# Fitting a two-helix minibinder to RNase P protein component 4

How do you grip a surface that is both oily and charged? On ribonuclease P protein component 4, from a Candidatus Lokiarchaeota archaeon, the helices at our site mix isoleucines and aromatic rings with arginines and lysines. A binder must cover the nonpolar groups while leaving the charges either paired or in water.

Target sequence: MTRGKKRIWKNIKDRASNQIDSYFDEIDKIYQKDMNLANRYLAICRNIGMRCKVRIPRNKKILICNNCKKLLIPGKTARVRVRHNKRTHVTITCLNCKNFKRYYVEKKQGSK

Starting binder, 71 residues: MSEELERLVRALERLEDRKWDRFERELERELEKDPGASPEIERILERSDRERKRDQKREFREMHEILEALQ

Co-folded model of the target and the binder:
Amino acid sequence: MTRGKKRIWKNIKDRASNQIDSYFDEIDKIYQKDMNLANRYLAICRNIGMRCKVRIPRNKKILICNNCKKLLIPGKTARVRVRHNKRTHVTITCLNCKNFKRYYVEKKQGSK
Amino acid sequence: MSEELERLVRALERLEDRKWDRFERELERELEKDPGASPEIERILERSDRERKRDQKREFREMHEILEALQ
């Protein structure tokens, strides 16, 4: 890819990211009123990301079920538990499809 | 979700896809003419961004009004 095309595509990705952010702001305003509409907005965001090859940021991606692609709202559509088996970890379970993900607590390097 | 909200959300989904399709075609046409960054390409990017922001704000406002009316 030429330098000019790379710069143009960076601009496209930045604009797509801004649009995705706007949808997430709107999702936050409406999910308590209509969860199905919020999930439709989420699907639009995922489509924008696919078209522009933009990854949804990690802080937003953790709110999306890997299996059914619906919003994970703790205490409403997701259950969050801290577990202490072997290693301490956080389990997030989607209440719609029962898929779950584990996040392990890691030591920081250079910390004692 | 109501039938009215469902129809509007489907329209929004189609509109977003059509805007992206048109934008991609216009951009590819200009890149084939001049593969470097040109003023025409920059105008296309800015116009597309401005249009999407306006349409998105209007559509979010319309959806909010319907949600309030249904409460």

All structures and effects on binding here are computed, with none measured at the bench. Each step mutates the incumbent, the best binder so far, and is compared with it. Target residues are marked as such; all others belong to the binder.

## 1. L67H

Problem: Can histidine replace a leucine late in helix 2?

Solution: L67H is a much poorer predicted binder. L67 rests against target I30 and L37, whereas the variant has no reliable pose. A polar ring probably suits that oily patch badly.

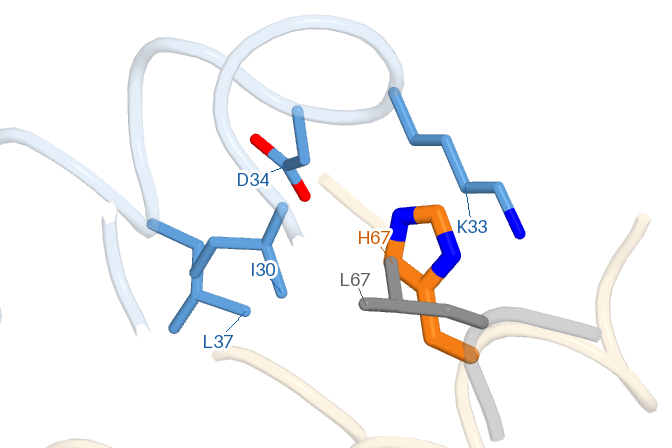
L67H beside target I30 and L37, with the old side chain gray, the new one orange and target residues blue. Each close-up shows one of several predicted models, with close polar atoms joined by dashes; the text counts only contacts that most of the models share.

## 2. L5I, V9Q and R52E

Problem: What do two helix 1 mutations and a helix 2 charge reversal do together?

Solution: L5I, V9Q and R52E are predicted to weaken binding greatly. Originally, V9 nestles against target L37 and R40, while L5 grazes target D34 and R52 grazes target Q19. The variant cannot be placed confidently. A polar side chain at 9 may hurt, but no mutation is isolated.

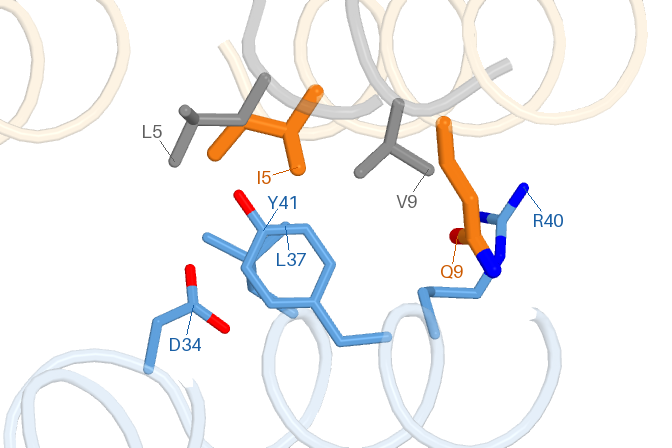
V9Q and L5I near target D34, L37 and R40, with the variant laid onto the earlier pose.

## 3. F23Y

Problem: Is a hydroxyl welcome on this helix 1 ring?

Solution: F23Y is a poorer predicted binder. Both rings lean on target I12, so the contacts don't explain the drop. Perhaps the hydroxyl is costly to shield from water.

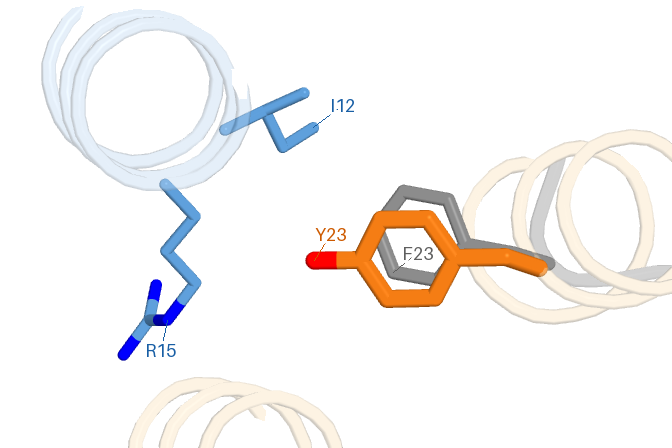
F23Y with target I12 and R15.

## 4. M63F

Problem: How does a rigid ring compare with flexible methionine in helix 2?

Solution: M63F is predicted to weaken binding sharply. M63 only brushes target Y41, and with phenylalanine no dependable pose emerges. The ring may be hard to accommodate in this version of the binder.

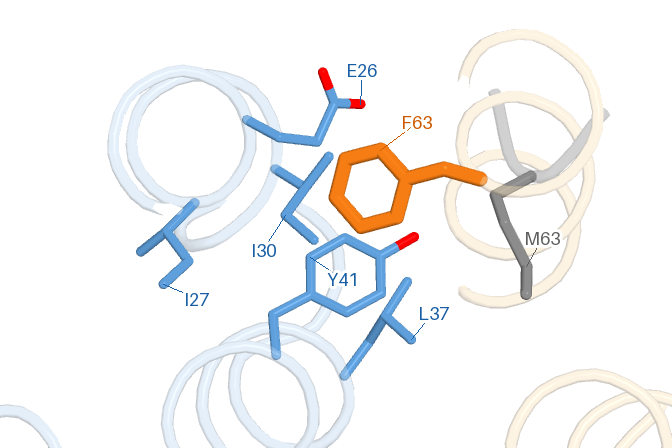
M63F near target L37 and Y41, with the variant laid onto the earlier pose.

## 5. L45F

Problem: What does a larger nonpolar side chain do early in helix 2?

Solution: L45F leaves predicted binding about the same. Like leucine, the ring touches target I12, and the backbone hydrogen bond to target R15 remains. Packing spreads to target I8, N11 and R15, but brings no clear benefit, so the starting design stays.

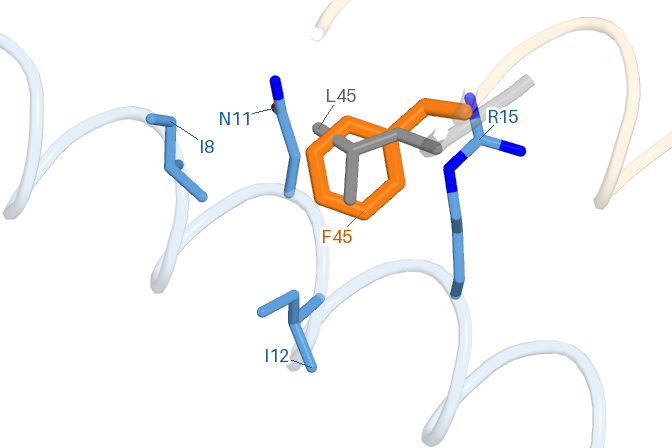
L45F with target I8, N11, I12 and R15.

## 6. K19F, L45F and M63F

Problem: What happens when both helix 2 phenylalanines join another in helix 1?

Solution: K19F, L45F and M63F give a much better predicted binder, which becomes the incumbent. F45 lies against target I12 and R15, and F63 now settles on target L37 and Y41. F19 merely skims target Q19, where lysine had no steady contact. Elsewhere, L12 and E16 gain packing on target Y23, while D49 loses its salt bridge to target R15.

Neither L45F nor M63F helps alone, which suggests that the mutations depend on one another. K19F is untested by itself, so the credit goes to the set.

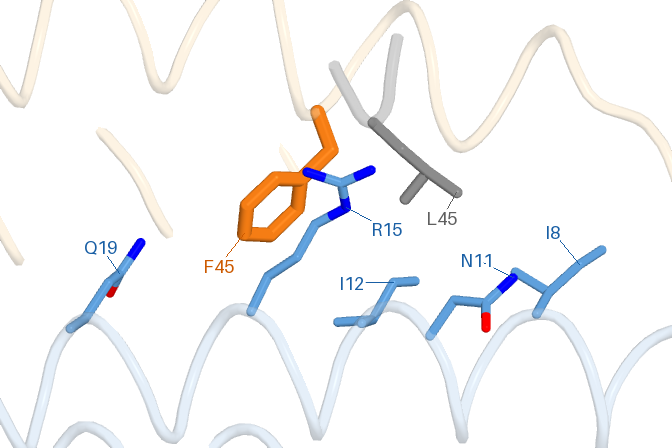
L45F among target I8, N11, I12, R15 and Q19.

## 7. R10W, D17E and Q71W

Problem: How do two tryptophans and a longer acid fare?

Solution: Predicted binding weakens greatly with R10W, D17E and Q71W, and the pose becomes uncertain. In the incumbent, D17 hydrogen-bonds to target N47 and pairs with target R51, R10 sits near the like-charged target R40, and the terminal Q71 grazes target K33. Lengthening the acid could upset its geometry, though either tryptophan might be responsible.

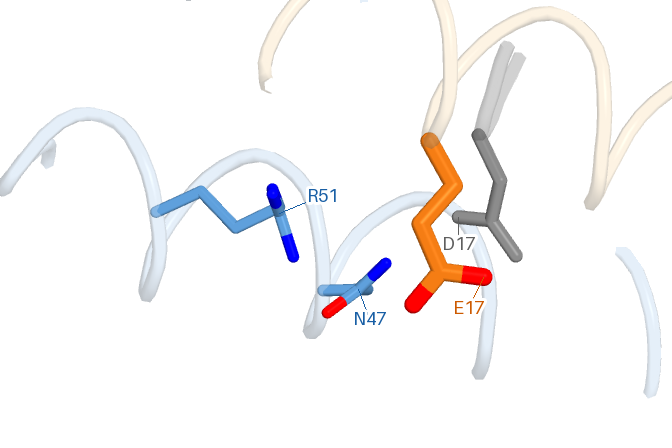
D17E with target N47 and R51.

## 8. E42M

Problem: Can methionine stand in for a helix 2 glutamate?

Solution: E42M is a far poorer predicted binder. Methionine touches target I8 and N11 but cannot keep glutamate's hydrogen bond to N11. Hydrogen bonds from W20 and D49 to target Q19, and from Q56 to target S22, also disappear. The added nonpolar contact apparently fails to compensate.

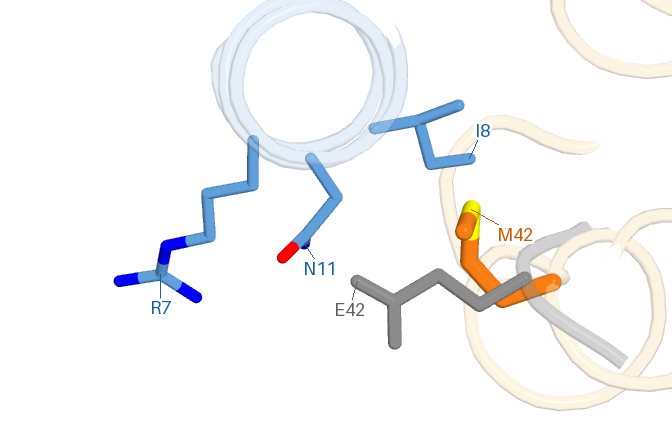
E42M with target R7, I8 and N11.

## 9. L12V

Problem: Does a shorter branched side chain serve in helix 1?

Solution: L12V is predicted to weaken binding severely. Leucine reaches target Y23, Y41 and I44, while the valine variant has no trustworthy pose. Valine is probably too short for this cluster, and it also favors helices less.

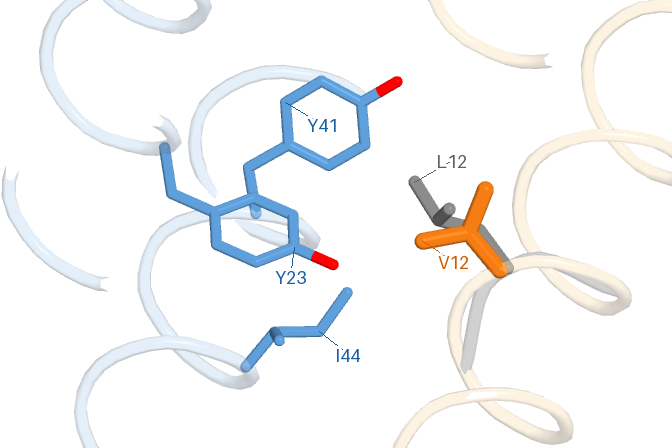
L12V with target Y23, Y41 and I44.

## 10. L31I

Problem: Does moving a branch matter late in helix 1?

Solution: L31I makes a much poorer predicted binder. Leucine has no steady target contact, and isoleucine picks up target K5. Farther away, D49 regains its salt bridge to target R15, but D17 loses its own to target R51 and L12 leaves target Y23. The local contact doesn't explain the loss; the binder may sit differently.

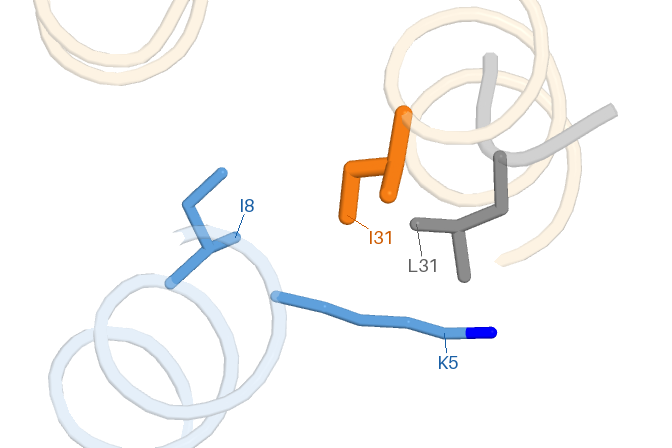
L31I with target K5 and I8.

## 11. M1T

Problem: What does threonine do in the opening loop?

Solution: M1T is predicted to weaken binding substantially. Methionine lies across target D34, N36 and L37, whereas threonine holds on to nothing. F63 also loses target Y41, and L67 loses target I30, suggesting that the long side chain steadies this end of the interface.

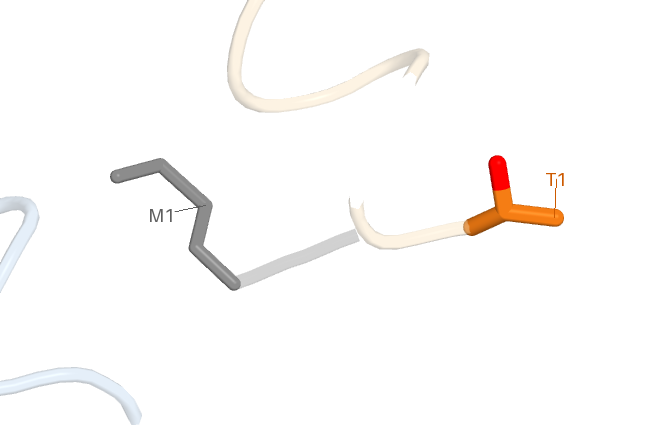
M1T, with the old binder laid onto the new pose and no target residue close enough to draw.

## 12. R52E

Problem: What does this helix 2 charge reversal do alone?

Solution: R52E is a far poorer predicted binder. R52 lies along target Q19, and glutamate leaves the pose unresolved. Arginine's reach may matter, as may its charge among the binder's own acids. This mutation could also have contributed in step 2.

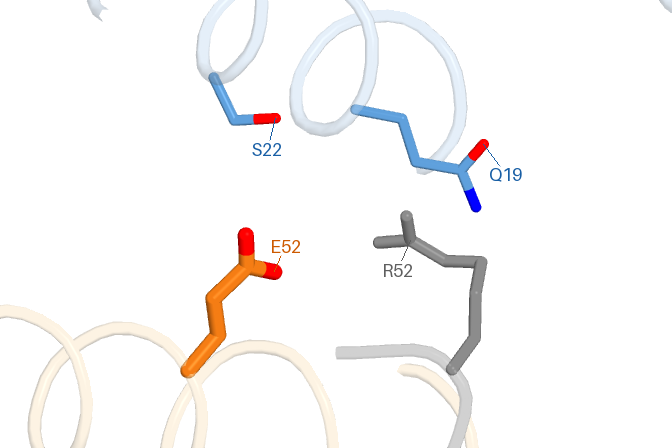
R52E near target Q19 and S22, with the variant laid onto the earlier pose.

## 13. F60N

Problem: Can a small amide replace a helix 2 ring?

Solution: Predicted binding is much weaker with F60N. Phenylalanine fits against target Y23, E26 and Y41, and without it no convincing pose appears. Asparagine presumably offers too little surface to those tyrosines.

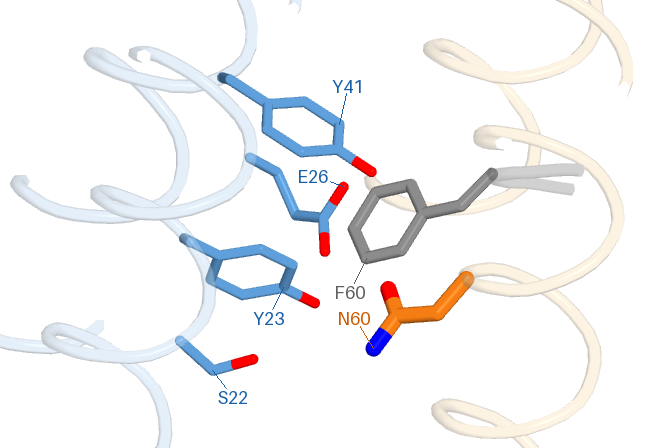
F60N with target Y23, E26 and Y41.

## 14. F60Y

Problem: What about tyrosine at the same position?

Solution: F60Y is also a much poorer predicted binder, again without a reliable pose. An aromatic ring is evidently not enough. Together with F60N, this suggests that the space between target Y23, E26 and Y41 prefers a fully nonpolar side chain.

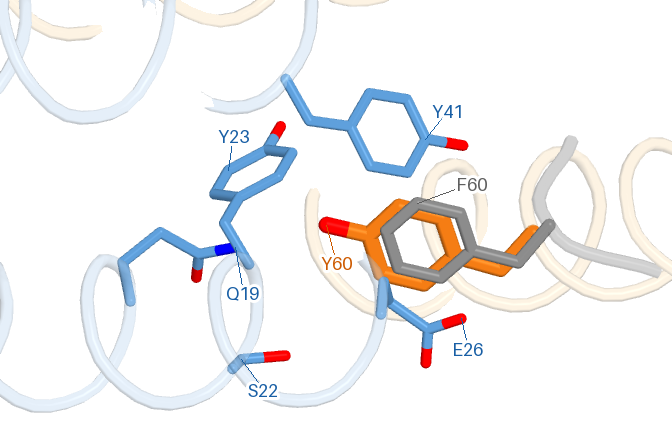
F60Y with target Y23, E26 and Y41.

## 15. F23L, E42D and F63N

Problem: What follows from shrinking side chains on both helices?

Solution: F23L, E42D and F63N are predicted to weaken binding greatly. L23 loses hold of target I12. D42 trades target N11 for a salt bridge to target R7, and N63 replaces packing on target L37 and Y41 with a hydrogen bond to Y41. D17 also lets go of target N47 and R51. The new polar links seem a poor exchange, though blame cannot be divided.

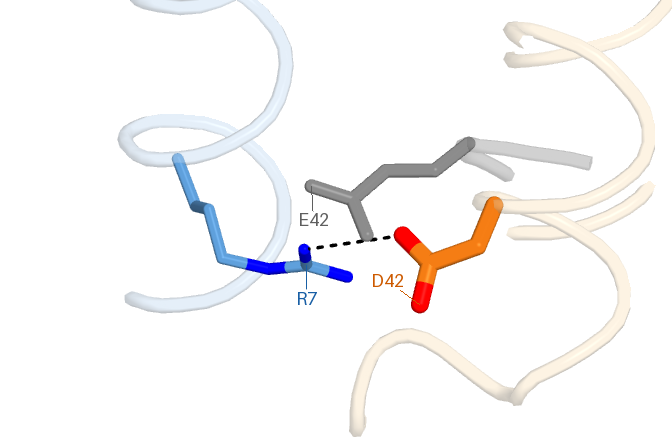
E42D with target R7, with the old binder laid onto the new pose.

## 16. E24F

Problem: How does a ring compare with an acid in helix 1?

Solution: E24F is a better predicted binder and becomes the incumbent. Glutamate's salt bridge to target R51 gives way to packing on target W9, I12 and C52. Covering that nonpolar patch probably outweighs the lost charge pair, especially as D17 and D21 still engage target R51.

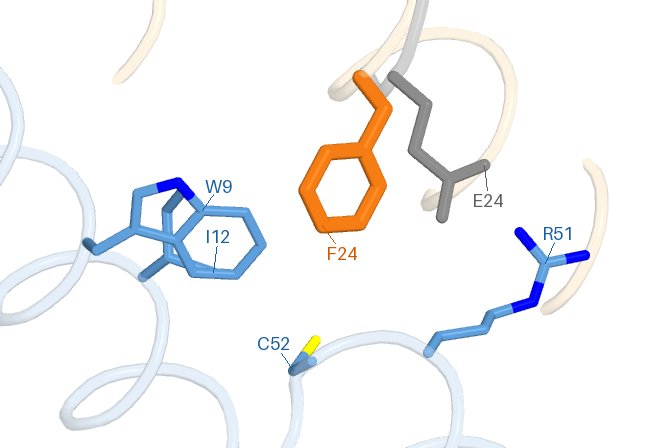
E24F with target W9, I12, R51 and C52.

## 17. W20Q

Problem: Can glutamine take over from the helix 1 tryptophan?

Solution: W20Q is predicted to weaken binding sharply. Tryptophan spans target A16, I48, R51 and C52, while glutamine keeps only R51. The broad indole likely covers nonpolar surface that a slim amide cannot.

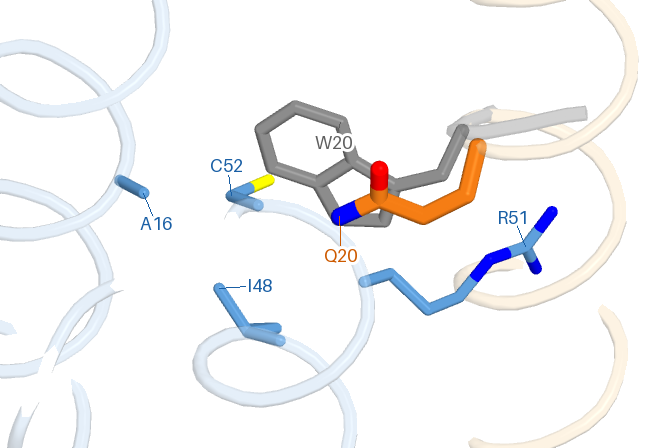
W20Q with target A16, I48, R51 and C52.

## 18. L27I

Problem: How does isoleucine compare with leucine at position 27 of helix 1?

Solution: L27I makes no clear difference to predicted binding, so the incumbent keeps leucine. Isoleucine retains target I12 but loses target I8, while E16 gains a hydrogen bond to target Q19. Either nonpolar shape seems acceptable.

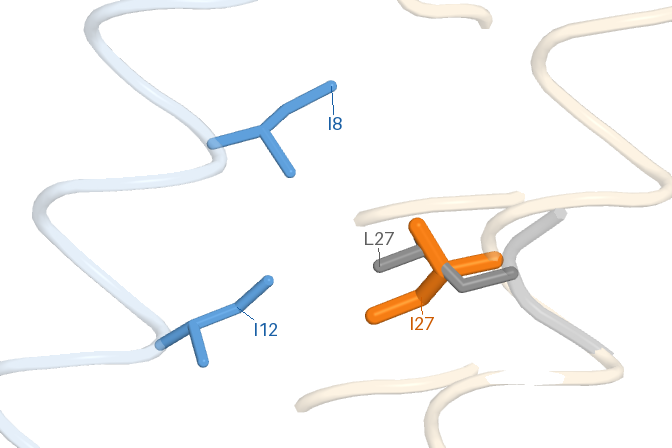
L27I with target I8 and I12.

## 19. F23N

Problem: What does a small polar residue do at position 23?

Solution: F23N is a much poorer predicted binder. Contact with target I12 vanishes, and I41 loses target I8. Given the tyrosine result, this position appears to favor a side chain that is both large and nonpolar.

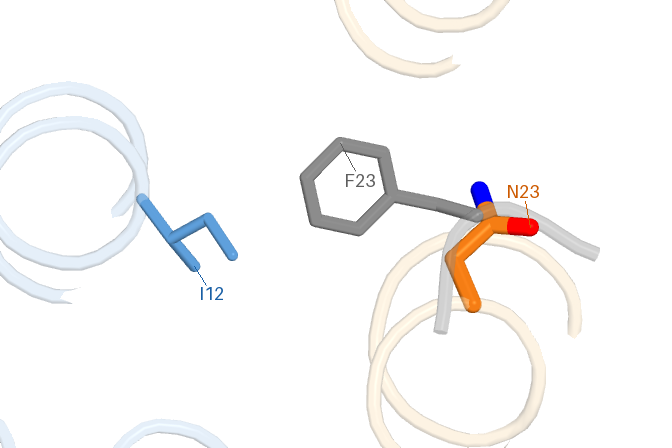
F23N with target I12.

## What this target wants

The best design comes from step 16 and carries K19F, E24F, L45F and M63F. It is a much better predicted binder than the start, with a confidently modelled interface.

Final sequence: MSEELERLVRALERLEDRFWDRFFRELERELEKDPGASPEIERIFERSDRERKRDQKREFREFHEILEALQ

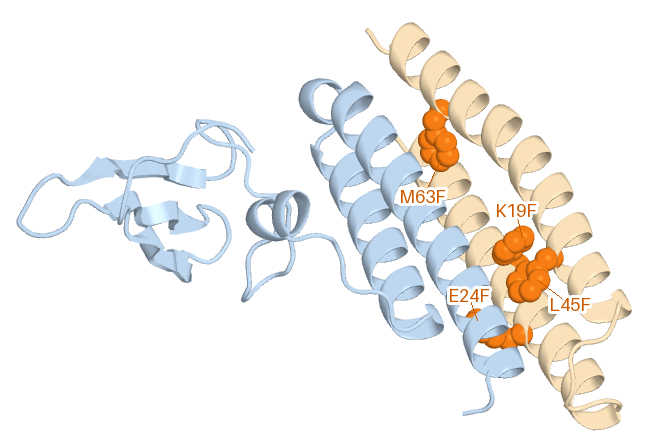
The final complex, with the target pale blue, the binder pale orange and side chains that differ from the start as orange spheres.

The predictions favor broad nonpolar coverage. W20, F23 and F24 cover the patch around target I12, I48 and C52, with leucine or isoleucine at 27. L12 and F60 meet target Y23 and Y41, while M1 and L67 hold the end near target L37 and I30. Phenylalanines at 19, 45 and 63 are favored as a set.

Around that core, the modelled interface pairs E6 and E13 with target R40, D17 and D21 with target R51, and D49 with target R15, though none of these acids is tested alone. The predictions also favor keeping E42, R52 and L31.

They disfavor shortening the nonpolar anchors, making them polar, or adding a hydroxyl at 23 or 60. Extra contacts alone do not ensure stronger predicted binding: each side chain needs the size and shape that suit its patch.